Nanobody design against an Enterobacterales tetratricopeptide repeat protein

The target is a tetratricopeptide repeat-containing protein from Enterobacterales, or possibly one domain of it. The binding site spans a short loop and the helices on either side.

Target sequence: MKKKIDTLREYAMNEDWHTAIKLAASFPRLGNEKIAITRAKEALVRPDFQIQLGRNPDLLLAEGIKALRNKYSF

Starting nanobody, 118 residues: QVQLQESGGGLVQPGGSLRLSCIASGRTSSTSFMGWFRQVPGKERTFVSGIRFSEGILYYVNSVKGRFTISRDRAKNTVYLQMNSLKPEDTAVYYCAALDGRTQDNYWGQGTQVTVSS

Modelled complex:
Amino acid sequence: MKKKIDTLREYAMNEDWHTAIKLAASFPRLGNEKIAITRAKEALVRPDFQIQLGRNPDLLLAEGIKALRNKYSF
Amino acid sequence: QVQLQESGGGLVQPGGSLRLSCIASGRTSSTSFMGWFRQVPGKERTFVSGIRFSEGILYYVNSVKGRFTISRDRAKNTVYLQMNSLKPEDTAVYYCAALDGRTQDNYWGQGTQVTVSS
């Protein structure tokens, strides 16, 4: 049975960042990267809500991907 | 690296119009998004309007819908923001932004001042 972190690494290696972000946002302890990963997930699910907050969904996703790479060394 | 140059800002009366231009140069082949943010002194830079290049999706913040129109000239690597029915609350420094979809790096211009004053 695969650990969730191994599954996350597999998505990242395949450049399936949308799936990787959604999986990582469910992790209980995201540390310093929690805000960026959570906002990136919300940008995928509710992009219009992020725009109402004065944010751009594409930039939020990009910041979440960078946060994943930094946190897990992808 | 991408360099962004804004132009088209200025002083205009309420109800007036301005057209902002942002020309991108440098390594632009993986640019996935271009758009406009604005900032008033003492506040954070906030999103106004943008284009996602792959799908051609246009974004507008609710306060500018129906008044602002974003467009792109692919041949000139230029994005335009047509701003009509301008209001005093639109007064800000407007920044062009671009996102490199491959590296996830974002780039900013130096900004252009828009002032709407009676």
């Amino acid at each position: 049975m695969k650990k969730k972190i191994d599954t996350l690494r597999e998505y990242a290696m395949n450049e399936d960042w949308h799936t990787a972000i959604k999986l990582a946002a469910s992790f209980p302890r995201l540390g310093n990267e929690k805000i960026a990963i959570t906002r990136a997930k919300e940008a995928l699910v509710r992009p219009d809500f992020q725009i109402q907050l004065g944010r751009n969904p594409d930039l939020l996703l990009a910041e979440g991907i960078k946060a994943l790479r930094n946190k897990y060394s992808f | 690296q991408v360099q962004l140059q804004e132009s088209g800002g200025g002083l205009v009366q309420p109800g007036g119009s301005l057209r902002l231009s942002c020309i991108a140069s440098g390594r632009t082949s993986s640019t996935s998004f271009m758009g406009w943010f604005r900032q008033v002194p003492g506040k954070e830079r906030t999103f106004v309007s943008g284009i996602r290049f792959s799908e051609g999706i246009l974004y507008y913040v609710n306060s500018v819908k129906g008044r602002f129109t974003i467009s792109r000239d692919r041949a000139k690597n230029t994005v335009y923001l047509q701003m009509n029915s301008l209001k005093p609350e639109d007064t800000a420094v407007y920044y062009c932004a671009a996102l490199d979809g491959r590296t996830q790096d974002n780039y900013w211009g130096q900004g252009t001042q828009v002032t709407v004053s009676s």

All structures here are computer models, and the binding outcomes are predictions drawn from them, not measurements. Numbering is sequential along each chain, without an antibody scheme.

Initially, the nanobody's framework Phe47 lies against target Ile51, Gly54, Arg55 and Asn56, while framework Phe37 and Trp108 touch target Leu59. CDR1 and CDR2 add contacts nearby, and CDR3 follows the helix after the loop. Each trial makes replacements in the nanobody and is compared with the parent, the best design so far.

1. What does p.Leu99Phe do in CDR3? It underperforms badly in silico. The parent's leucine nestles against target Asp58, Leu59 and Ala62, whereas the variant has no reliable binding position. A rigid aromatic ring may be too bulky for this spot.

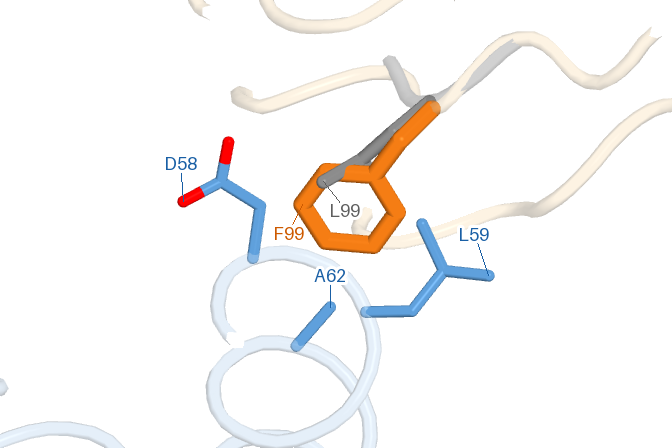
The p.Leu99Phe variant on the parent's pose near target Asp58, Leu59 and Ala62, with the old side chain gray, the new one orange and target residues blue. Dashes in these pictures mark polar contacts in a single prediction; some don't hold up in repeat predictions, and the text doesn't count them.

2. How does p.Tyr59Trp + p.Leu99Met fare, in CDR2 and CDR3? It comes out far behind in the prediction. Binder Tyr59 rests on target Ile51 in the parent, but the variant cannot be placed with confidence. Either the larger ring or the loss of leucine's branched shape could be responsible.

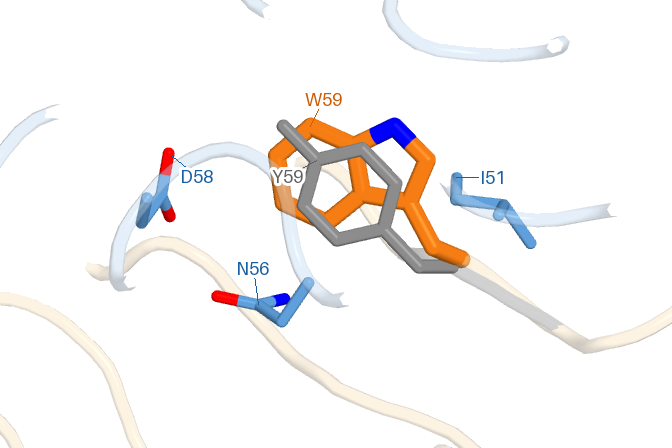
Replacement p.Tyr59Trp on the parent's pose, with target Ile51, Asn56 and Asp58.

3. What follows from p.Leu99Phe + p.Gln104Ile, both in CDR3? The pair is expected to hurt greatly. Binder Gln104 lies along target Ala62, Ile65 and Lys66 and hydrogen-bonds to target Arg69, a bond isoleucine's side chain cannot make. No dependable complex emerges, but Phe99 alone had that effect, so little is learned about Ile104.

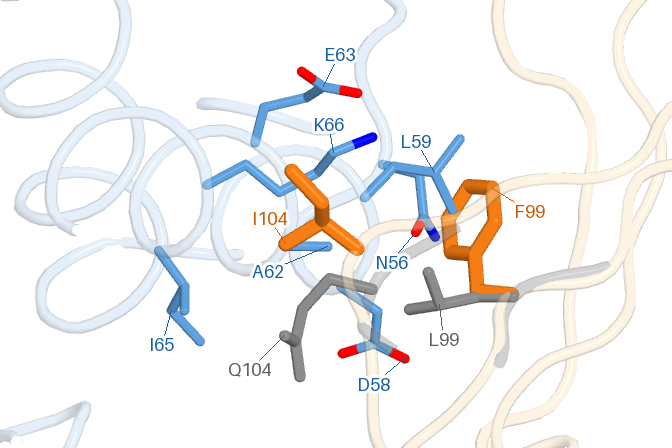
Replacements p.Leu99Phe + p.Gln104Ile on the parent's pose, along the target from Asn56 to Lys66.

4. What is the effect of p.Phe33Gln in CDR1? The variant is much less likely to bind, by the model. Binder Phe33 sits against target Asn56, and with glutamine the docking becomes uncertain. Although an amide could hydrogen-bond to asparagine, the broad ring seems to matter more.

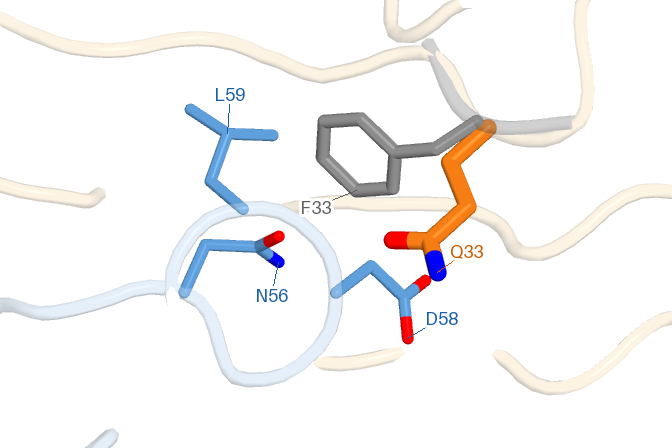
Replacement p.Phe33Gln on the parent's pose, with target Asn56, Asp58 and Leu59.

5. And p.Phe33Leu, at the same position? It is far inferior by the score. Leucine keeps the nonpolar character of the side chain facing target Asn56, yet no settled arrangement is found. Size and flatness probably count here as well.

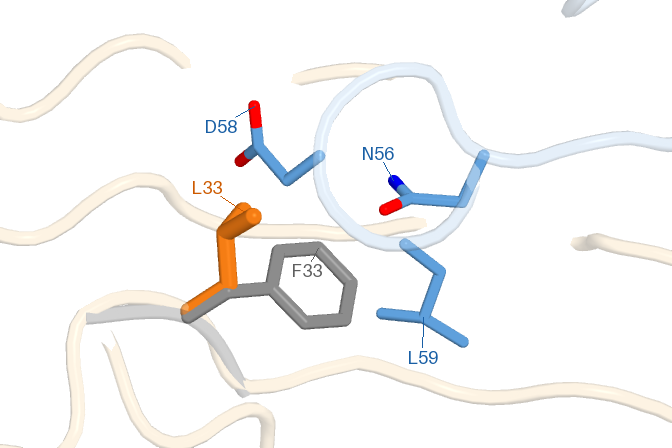
Leucine from p.Phe33Leu beside target Asn56, Asp58 and Leu59, on the parent's pose.

6. Where does p.Ile57Lys in CDR2 lead? It outperforms the parent in silico. Neither side chain touches the target consistently, so contacts do not explain the gain. Lysine may simply suit a position facing solvent. This variant becomes the parent, and its Phe33 reaches target Asp58 and Leu59 as well as Asn56.

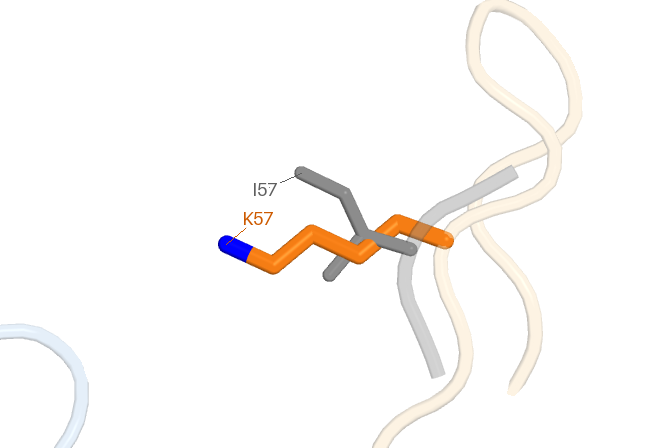
Replacement p.Ile57Lys, with no target residue near enough to draw.

7. How does p.Phe33Leu + p.Arg52His, in CDR1 and CDR2, compare? The prediction puts it far behind, without a trustworthy pose. Binder Arg52 packs against target Asp58 and forms a salt bridge with it, which the shorter, mostly neutral histidine is unlikely to reproduce. Since Leu33 was already damaging alone, histidine's share is unknown.

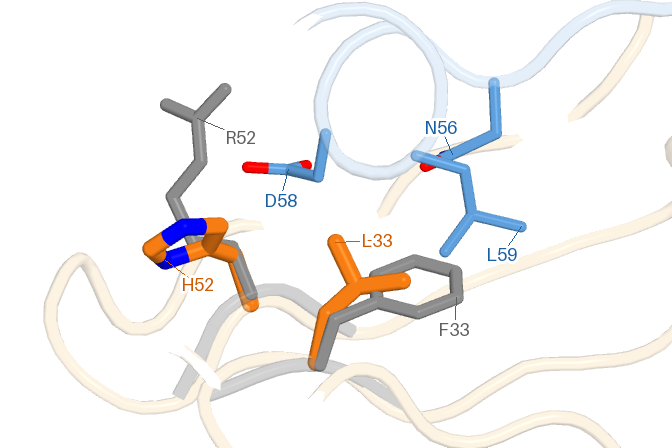
Replacements p.Phe33Leu + p.Arg52His on the parent's pose, with target Asn56, Asp58 and Leu59.

8. What comes of p.Leu99Ile in CDR3? It is about level with the parent in silico. Isoleucine touches the same target Asp58, Leu59 and Ala62, suggesting that a branched side chain of equal size fits. Binder Phe37 gains contact with target Asn56, and binder Asn106 with target Leu59, while binder Phe47 loses its packing on target Ile51 and Gly54. The parent keeps Leu99.

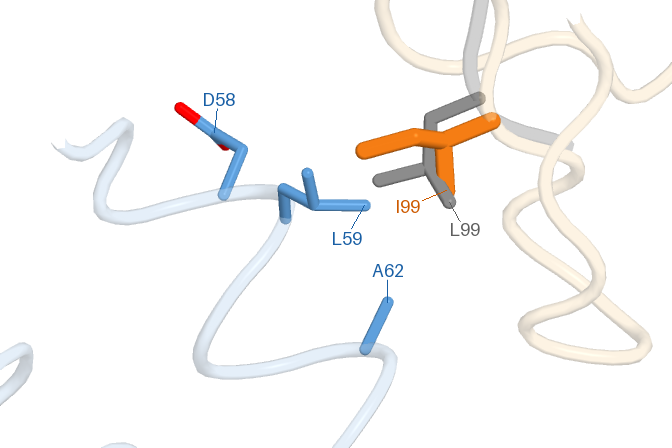
Replacement p.Leu99Ile among target Asp58, Leu59 and Ala62.

9. How does p.Leu99Phe behave with Lys57 present? By the model, binding is far less likely. Leucine's fit against target Asp58, Leu59 and Ala62 again gives way to an uncertain complex. The same result in two parents strengthens the case for a size limit.

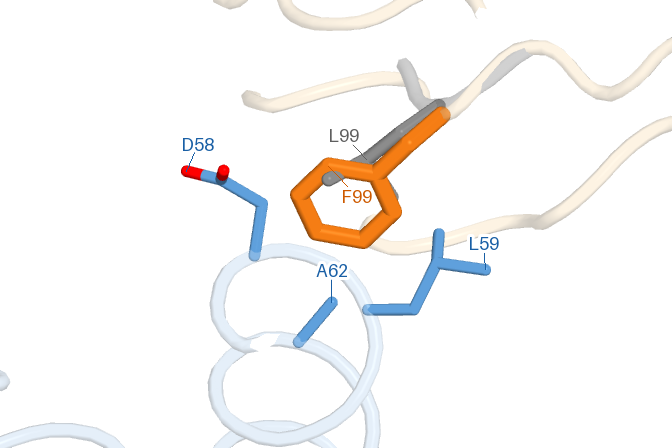
Replacement p.Leu99Phe on the Lys57 parent's pose, with target Asp58, Leu59 and Ala62.

10. What about p.Arg52Ile + p.Gln104Leu, in CDR2 and CDR3? Together they underperform severely in silico, and the nanobody has no clear placement. The new side chains can make neither the salt bridge to target Asp58 nor the hydrogen bond to target Arg69. This trial alone cannot say which loss matters.

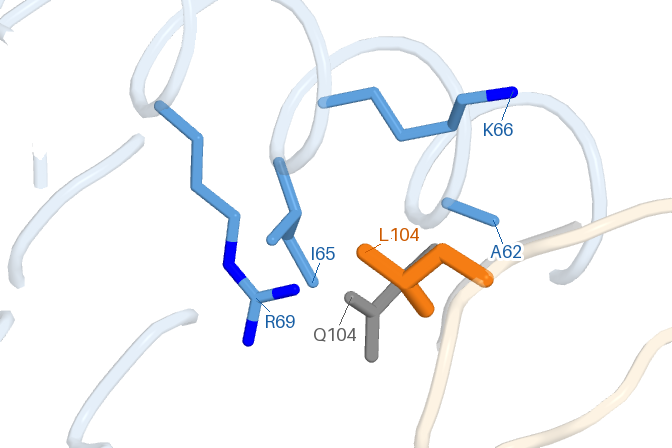
Replacement p.Gln104Leu on the parent's pose, with target Ala62, Ile65, Lys66 and Arg69.

11. What does p.Phe33Thr do in CDR1? It is expected to hurt substantially, and yields no convincing complex. Small, polar threonine probably cannot span target Asn56, Asp58 and Leu59 as the ring does.

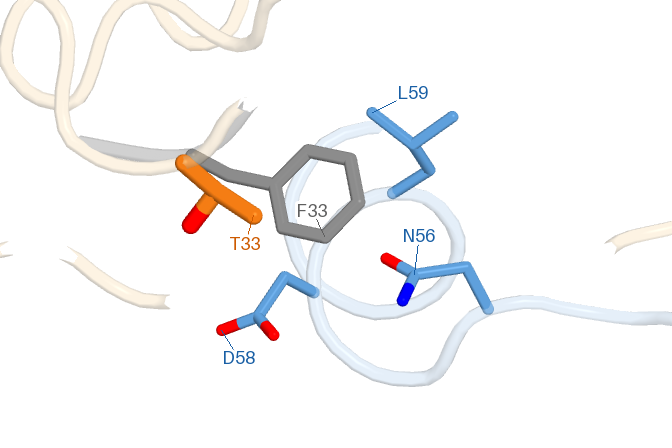
Threonine from p.Phe33Thr near target Asn56, Asp58 and Leu59, on the parent's pose.

12. How does p.Leu99Trp + p.Gln104Trp fare in CDR3? By the score it is greatly inferior, with the binding position unresolved. Both original residues touch target Ala62, so two large indole rings could crowd this helix. That fits the Phe99 results, though neither tryptophan is tested separately.

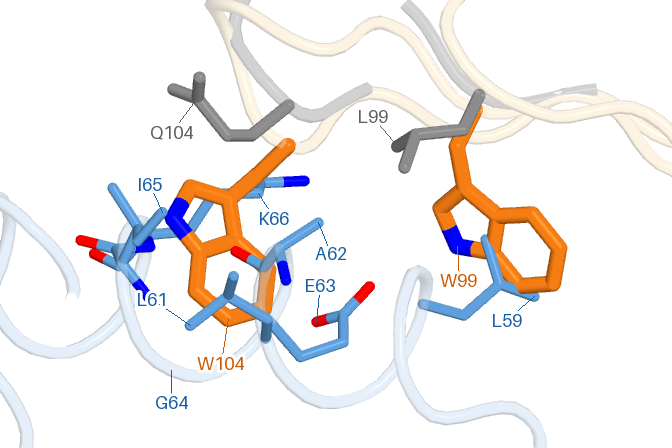
Replacements p.Leu99Trp + p.Gln104Trp on the parent's pose, along the target from Leu59 to Lys66.

13. What does p.Gln104Leu do by itself? It comes out ahead in the prediction and is carried forward. Leucine keeps the contacts with target Ala62, Ile65 and Lys66 but gives up the hydrogen bond to target Arg69. Alanine, isoleucine and the hydrocarbon stem of lysine offer a nonpolar surface that plausibly suits it better than an amide. The result also points to the loss of binder Arg52 as the main problem in trial 10.

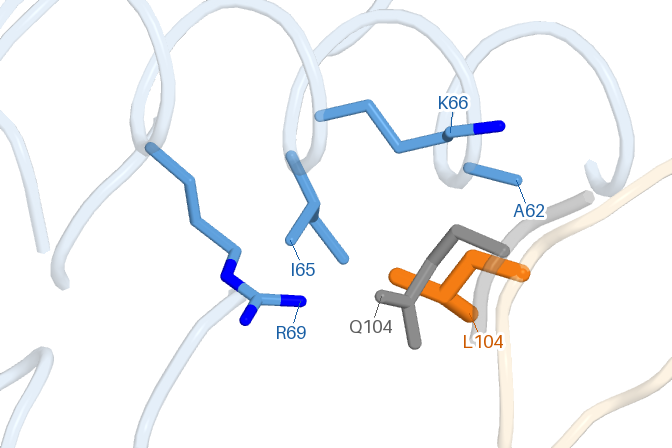
Replacement p.Gln104Leu beside target Ala62, Ile65, Lys66 and Arg69.

14. What results from p.Tyr59Met + p.Asn106Thr, in CDR2 and CDR3? The variant is more likely to bind, by the model, and becomes the parent. Binder Met59 takes over tyrosine's contact with target Ile51. Binder Thr106 packs against target Leu59, which asparagine only grazed, and the backbone of binder Leu104 gains a hydrogen bond to target Lys66. Flexible methionine and threonine's methyl group may both suit their nonpolar partners, but the credit cannot be divided.

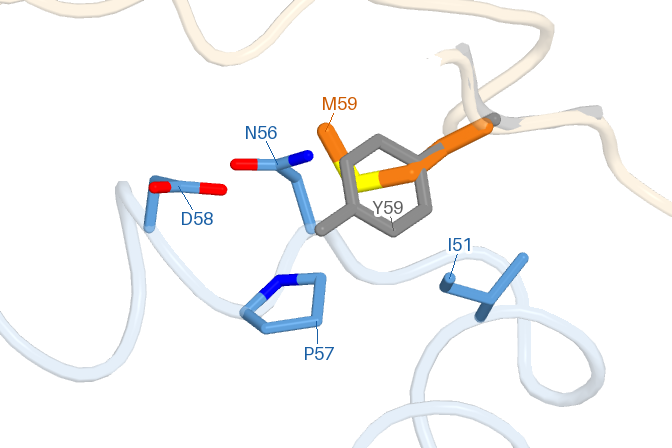
Replacement p.Tyr59Met with target Ile51, Asn56, Pro57 and Asp58.

15. How does p.Phe33Leu + p.Asp105Leu, in CDR1 and CDR3, turn out? It underperforms the parent in silico. Binder Leu33 still touches target Asn56 and Asp58 but no longer Leu59, and binder Arg52 loses its packing against target Asp58. Binder Asp105 formed a salt bridge with target Lys66, whereas Leu105 makes no lasting contact. Both replacements may contribute, although the complex keeps a defined pose, unlike earlier Leu33 variants.

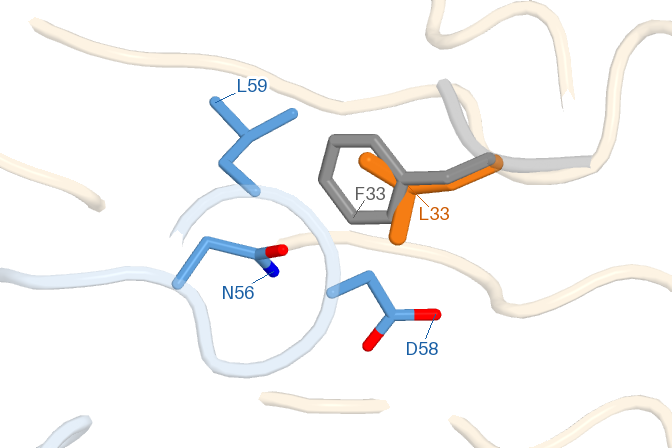
Replacement p.Phe33Leu with target Asn56, Asp58 and Leu59.

16. What is the effect of p.Phe33Ala + p.Leu99Ile, in CDR1 and CDR3? The pair falls far behind in the prediction and lacks a credible pose. Alanine removes the ring covering target Asn56, Asp58 and Leu59. Since Ile99 was tolerated in an earlier parent, Ala33 is the likelier cause.

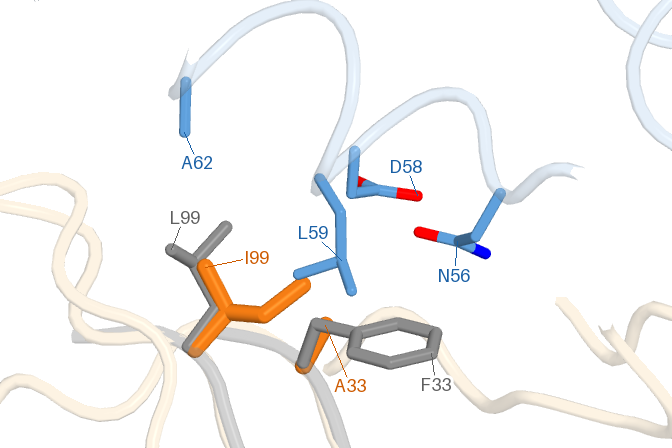
Replacements p.Phe33Ala + p.Leu99Ile on the parent's pose, with target Asn56, Asp58, Leu59 and Ala62.

The best design comes from trial 14 and carries p.Ile57Lys + p.Tyr59Met + p.Gln104Leu + p.Asn106Thr. It far outperforms the starting nanobody in silico, and its interface is modeled with confidence.

Final sequence: QVQLQESGGGLVQPGGSLRLSCIASGRTSSTSFMGWFRQVPGKERTFVSGIRFSEGKLMYVNSVKGRFTISRDRAKNTVYLQMNSLKPEDTAVYYCAALDGRTLDTYWGQGTQVTVSS

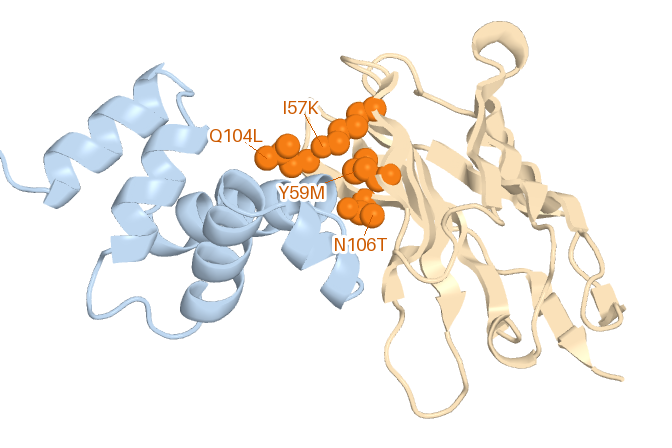
The final complex, with the target pale blue, the binder pale orange and side chains that differ from the start as orange spheres.

For this target, the predictions favor nonpolar packing around its Leu59, flanked by salt bridges. On the binder, they favor the ring of Phe33 over target Asn56, Asp58 and Leu59, a branched leucine or isoleucine at 99, and leucine at 104 against target Ala62, Ile65 and Lys66. Binder Met59 on target Ile51 and binder Thr106 on target Leu59 are favored as a pair, and binder Lys57 helps without a steady contact. Binder Arg52 opposite target Asp58 and binder Asp105 opposite target Lys66 look worth keeping, though neither was replaced alone.

The framework also carries the modeled interface, through positions these trials leave untested. Binder Phe47 covers the target loop and makes a backbone hydrogen bond with its Gly54, binder Phe37 and Trp108 meet target Leu59, and binder Asn62 hydrogen-bonds to target Gln52 in the final model. The predictions argue against smaller or polar side chains at binder position 33, aromatic bulk at 99, and giving up the charges at 52 and 105.